Student: What is the target?

Tutor: A glutathione/glutaredoxin-dependent arsenate reductase from a flowering plant, or possibly one domain of it. The site spans helices and loops, mixing charged and nonpolar residues.

Student: The target sequence is: MAARSITYITGSQLLSLKRLPNIAIVDVRDDERSYDGHIAGSLHFASDTFRDKIPSLIQAANGKDTLVFHCALSQVRGPKCARRLAEYLAESKDDAGIKNIMVLERGFNGWEASGRPVCRCTEVFCKGHTEQAQQ

The starting nanobody, numbered sequentially rather than by an antibody scheme, is: DVQLQASGGGSVQAGGSLRLSCVASQNIFKDAKGGWYRQVPGSQRERVALIFEDYIKYAGSVEGRFTISRDNAKNSIYLQMNNLKPEDSAVYYCRATPDSQYWGQGTQVTVSS

Modelled complex:
Amino acid sequence: MAARSITYITGSQLLSLKRLPNIAIVDVRDDERSYDGHIAGSLHFASDTFRDKIPSLIQAANGKDTLVFHCALSQVRGPKCARRLAEYLAESKDDAGIKNIMVLERGFNGWEASGRPVCRCTEVFCKGHTEQAQQ
Amino acid sequence: DVQLQASGGGSVQAGGSLRLSCVASQNIFKDAKGGWYRQVPGSQRERVALIFEDYIKYAGSVEGRFTISRDNAKNSIYLQMNNLKPEDSAVYYCRATPDSQYWGQGTQVTVSS
Repeated sequence: MAARSITYITGSQLLSLKRLPNIAIVDVRDDERSYDGHIAGSLHFASDTFRDKIPSLIQAANGKDTLVFHCALSQVRGPKCARRLAEYLAESKDDAGIKNIMVLERGFNGWEASGRPVCRCTEVFCKGHTEQAQQ
Repeated sequence: DVQLQASGGGSVQAGGSLRLSCVASQNIFKDAKGGWYRQVPGSQRERVALIFEDYIKYAGSVEGRFTISRDNAKNSIYLQMNNLKPEDSAVYYCRATPDSQYWGQGTQVTVSS
């Protein structure tokens, strides 16, 4: 069956979507997260091991019907990982309730440059406990 | 592939100034986030300054004393460091973050009392 199409969204759209309980943000950057911070509430699934971690991502995103992928600029790693998930779900009989696969345009670099909230906790699966403007 | 070369470190007395330069082998800083980081032995690298498009941000400990700039004609970013303090002593690294990432080799800055 055909894989799900991938939708690109802006930072403003993501900021609005983050308020909904059904959204998971998937950060596929590699080591940048430890240096540059991350979007609050995001789950870290580094691109270099992403394919092997798809089952873990699905479990971590349990109850989420919309996954938003991003990397630094969302030009290579983010779209690649989003497509890999779409292909995985198309080959599986169980779509895990995932309806939408999205990519944040301009990635984390654009998010930060627009002055949007950045979290600096060390958690792989950030719970969103600090949503402050960058310091 | 892209290579970054950092230079301009050295020894200076407190209150002095240094200017670091980072030259890329390609015109990468126009579209990529550029940044300066520093590290003392035994600690994690910390971000000192970034520049992306028109956005610039500094670590609080250096704000008002350090200035990041970009010259796309020379494929370079710079860090002007004024009113240096002993606490600024570290190895300084430049970084470029298009959709991948590149690091320059470090350049040592030593500030004596």

Tutor: All the structures and outcomes here are computed; none is measured.

Student: What does T97V do in the binder's CDR3?

Tutor: The modelled interaction gets stronger, making this the current lead. Like threonine, valine hydrogen-bonds through its backbone to target N109, so the hydroxyl seems dispensable. Binder D99 gains a salt bridge to target R77, but other polar contacts disappear, leaving the cause unclear.

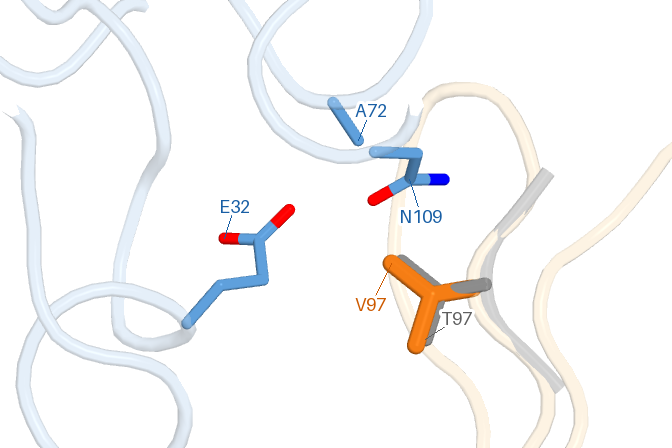
T97V near target E32, A72 and N109, with the old side chain gray, the new one orange and target residues blue. These views use one predicted model apiece and draw its polar contacts as dashes; the text goes by what most predictions agree on, which may be fewer bonds.

Student: And G34V/V97T/Q101E?

Tutor: That is expected to hurt badly. In CDR3, Q101 hydrogen-bonds to target D31, whereas glutamate loses that bond and puts negative charge beside target D31 and E32. Repulsion is plausible, but T97 also loses the backbone bond to target N109, so the blame cannot be assigned. CDR1 position 34 makes no lasting contact either way.

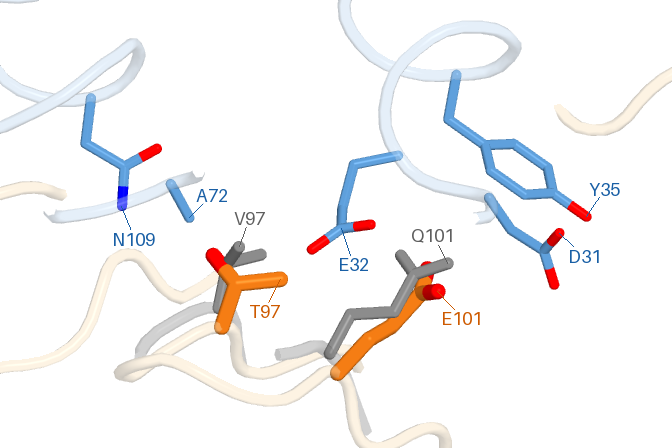
Q101E and V97T with target D31, E32, Y35 and N109.

Student: What about D54S/D99H/S100R?

Tutor: It is predicted to be beneficial and becomes the current lead. H99 gives up aspartate's salt bridge with target R77, but still rests against V76 and keeps its backbone bond to R77. Binder position 100 only grazes the target, and 54, in CDR2, has no stable contact. The added net positive charge may suit the site's acidic residues, though no mutation is isolated.

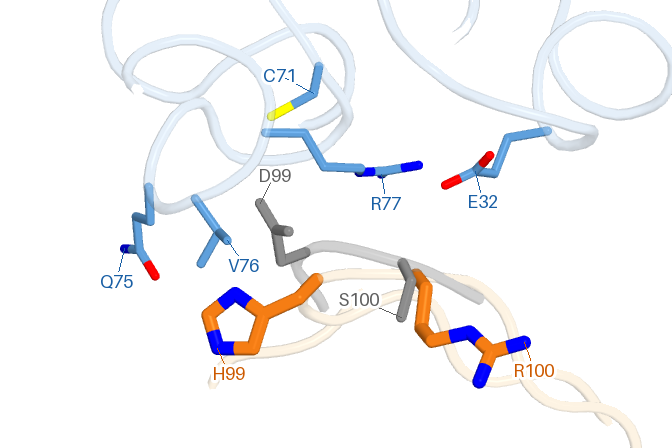
D99H and S100R with target E32, V76 and R77.

Student: How does Y55R/R95F/Q101L fare?

Tutor: The modelled interaction gets much weaker, and no reliable binding arrangement emerges. In the lead, Y55 lies against target A113, R95 forms a salt bridge with D36, and Q101 bonds to D31. Greasy replacements at 95 and 101 probably leave those carboxylates without partners, though Y55R could contribute too.

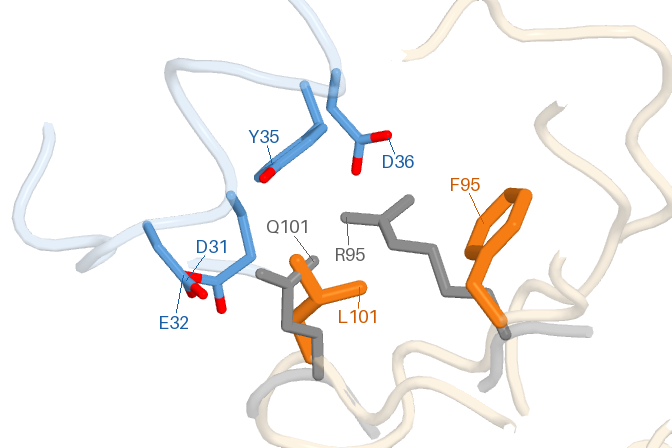
Q101L and R95F with target D31, E32, Y35 and D36.

Student: And Q101S alone?

Tutor: It is expected to hurt. Serine still touches target E32, but loses glutamine's hydrogen bond and packing with target D31. It is probably too short to reach.

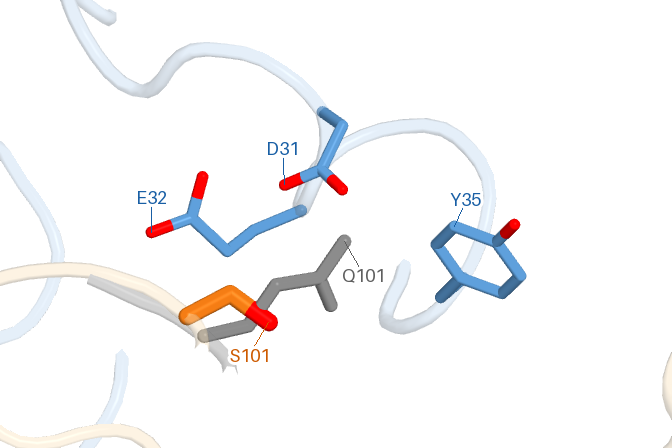
Q101S with target D31, E32 and Y35.

Student: What does P98A do?

Tutor: This CDR3 mutation is expected to help, and it joins the current lead. Proline only brushes target A72, L73 and N109, while alanine makes a backbone hydrogen bond to R77. Binder R95 also settles against target Y35. Removing proline's ring frees a backbone NH and relaxes the loop, which may improve the fit.

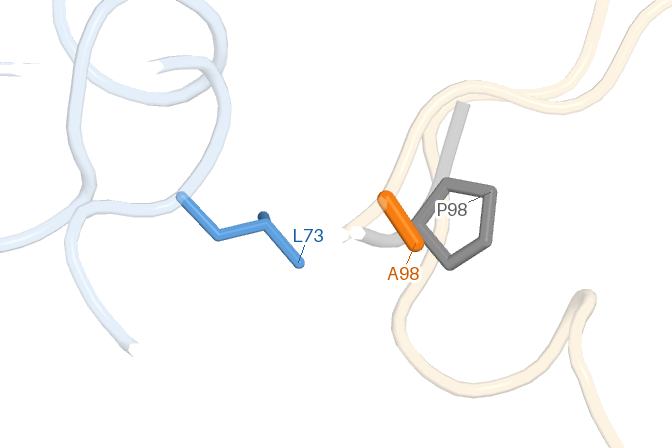
P98A beside target L73.

Student: What about Y55R by itself?

Tutor: It is predicted to be strongly deleterious. This CDR2 tyrosine lies against target E112 and A113, and arginine retains only A113. Despite the nearby glutamate, no salt bridge appears, suggesting that covering this helix surface matters more than adding charge.

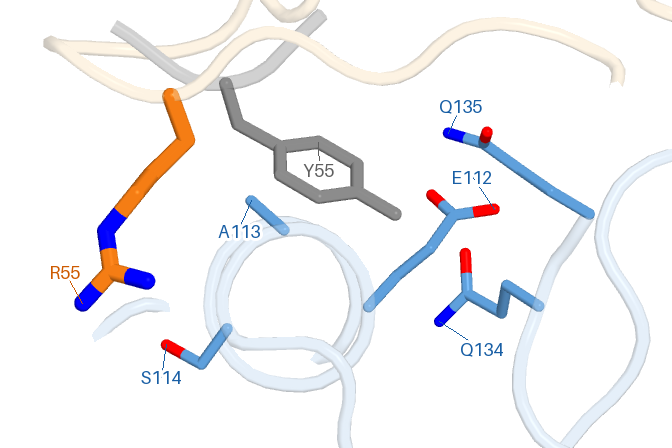
Y55R with target E112 and A113.

Student: And Q101H?

Tutor: That is predicted to be neutral, so the lead stands. Histidine preserves the hydrogen bond to target D31 and the packing with D31 and E32, while also touching Y35. A donor with enough reach seems to suffice.

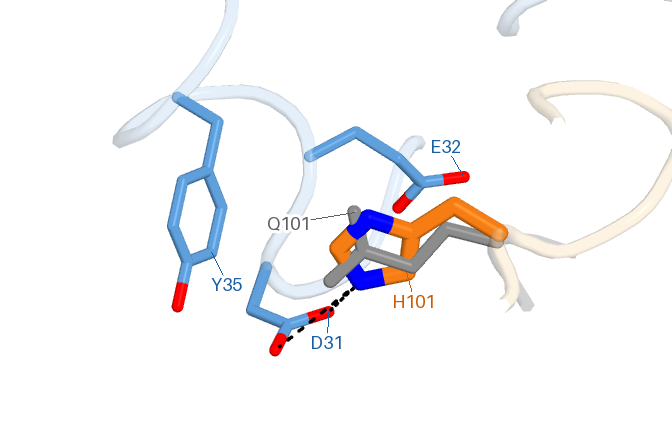
Q101H with target D31, E32 and Y35.

Student: What happens with the binder mutations D31Y/G34L/Q101S?

Tutor: The modelled interaction gets weaker. In CDR1, position 31 just skims target L73 before and after, and 34 still has no lasting contact. S101 again loses the bond to target D31, which could explain the result, since Q101S is unfavorable alone.

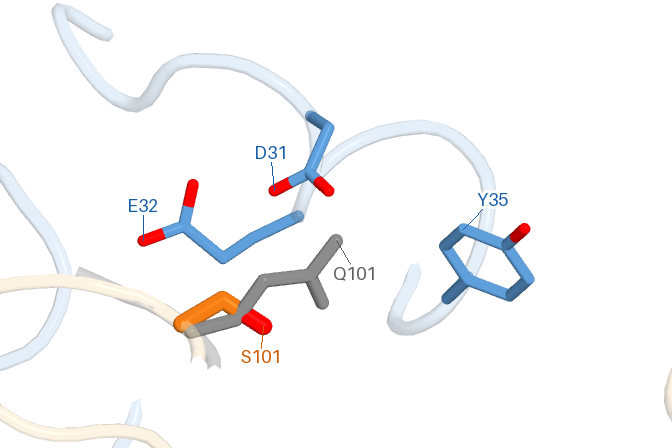
Q101S with target D31, E32 and Y35.

Student: How about K33R/L50V/Y55L?

Tutor: Together they are expected to hurt. In CDR1, arginine keeps lysine's salt bridges with target D36 and E112, but comes near the positive target R120, and framework R47 loses its bridge to E112. V50 loses a faint touch on E112, while L55 still covers E112 and A113. Disturbed charge pairing is one possible cause, but the mutations cannot be separated.

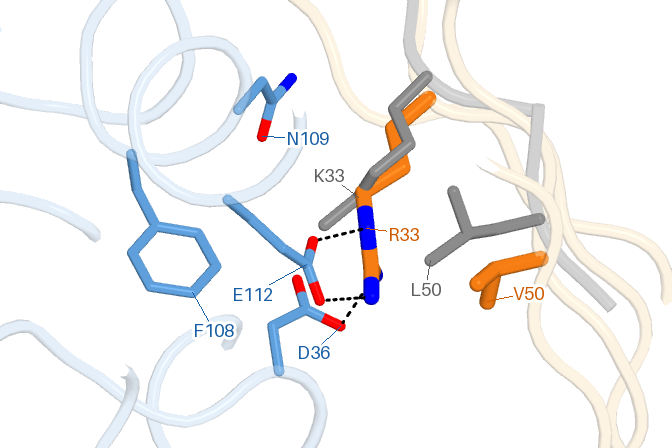
K33R and L50V with target D36, N109 and E112.

Student: And K33R/F52M/E53L?

Tutor: This variant is predicted to be highly deleterious. R33 again pairs with target D36 and E112. In CDR2, methionine keeps phenylalanine's contacts with target N109 and A113 and adds E112, but loses L73. Leucine cannot maintain E53's salt bridge to target R106. Either loss might matter, as might K33R.

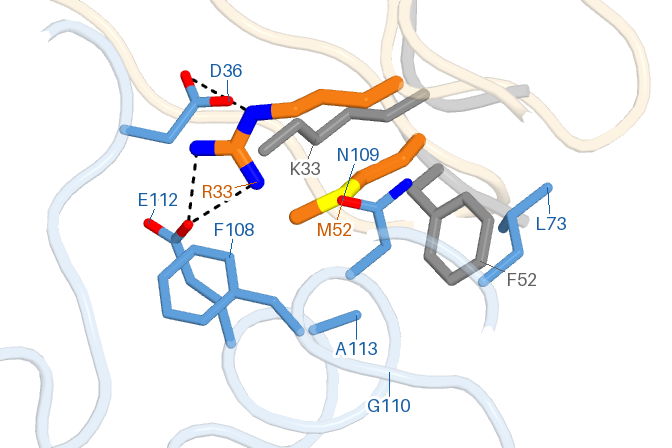
K33R and F52M with target D36, L73, N109, E112 and A113.

Student: What does K33L/F52R/Q101V do?

Tutor: It is expected to hurt severely, and the binder has no dependable placement. The mutations remove the charge that pairs with target D36 and E112, the ring against L73, and the donor to D31. Any could be responsible.

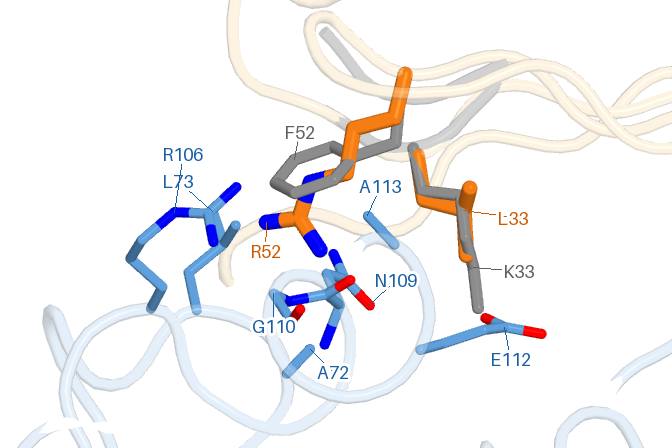
F52R and K33L laid onto the lead's pose, with target L73, N109, E112 and A113.

Student: And F52R alone?

Tutor: The modelled interaction gets far weaker, again without a trustworthy pose, so this mutation could account for the previous result by itself. Phenylalanine nestles among target L73, N109 and A113. A charge probably suits that largely nonpolar patch poorly, especially with target R106 nearby.

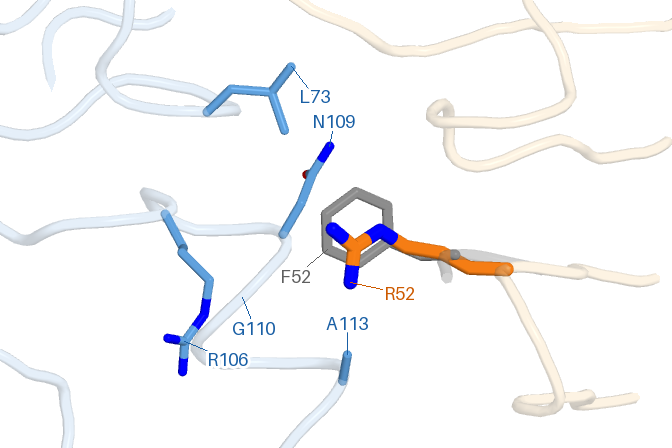
F52R with target L73, R106, N109 and A113.

Student: What about Y58F?

Tutor: Dropping this CDR2 hydroxyl is predicted to be neutral, and it is not kept. Neither ring makes sustained contact with the target. Neighboring K57 picks up a touch on target Q134, without evident benefit.

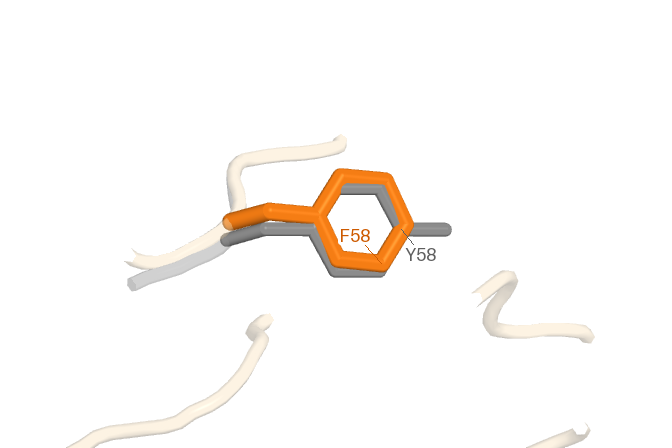
Y58F, with no target residue close enough to draw.

Student: And the binder's D31Y alone?

Tutor: The modelled interaction is essentially unchanged, so the lead stays. Tyrosine, like aspartate, hardly meets target L73. This points to Q101S, or possibly G34L, as the problem in their combined variant.

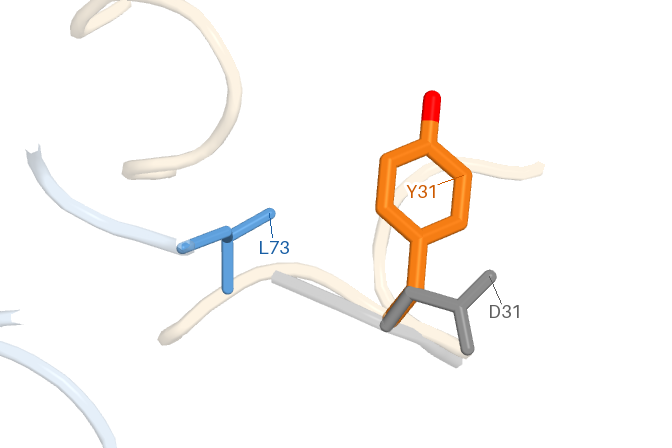
Binder D31Y beside target L73.

Student: What does H99Q do?

Tutor: It is expected neither to help nor to hurt, and H99 stays. Glutamine likewise rests on target V76 and bonds through its backbone to R77, so the ring seems unnecessary.

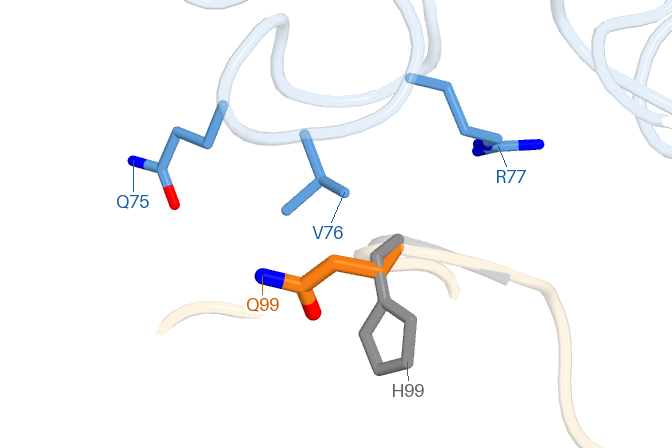
H99Q with target Q75, V76 and R77.

Student: Which design is best overall?

Tutor: The one carrying D54S/T97V/P98A/D99H/S100R. Its modelled interaction is much stronger than the starting design's, and its interface is predicted with confidence.

Its sequence is: DVQLQASGGGSVQAGGSLRLSCVASQNIFKDAKGGWYRQVPGSQRERVALIFESYIKYAGSVEGRFTISRDNAKNSIYLQMNNLKPEDSAVYYCRAVAHRQYWGQGTQVTVSS

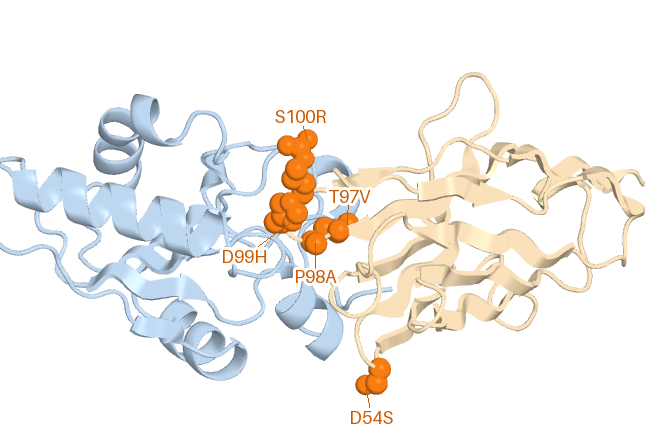
The final complex, with the target pale blue, the binder pale orange and side chains that differ from the start as orange spheres.

Student: So what does this target want from a binder?

Tutor: The predictions favor aromatic side chains at binder 52 and 55, covering target L73, N109, E112 and A113. Arginine at either is strongly disfavored. Position 101 wants a donor that reaches target D31, such as glutamine or histidine, rather than serine and probably not an acid.

In CDR3, they favor valine at 97 and alanine over proline at 98, with backbone bonds to target N109 and R77, and histidine or glutamine at 99 against V76.

They also support keeping the charge pairs: binder K33 with target D36 and E112, R95 with D36, and E53 with R106. That evidence is softer, because those positions change only in combinations. Binder R47 against target E112 and W103 against Y35 are part of the interface but untested, while the substitutions tried at peripheral binder positions 31 and 58 offer no predicted gain.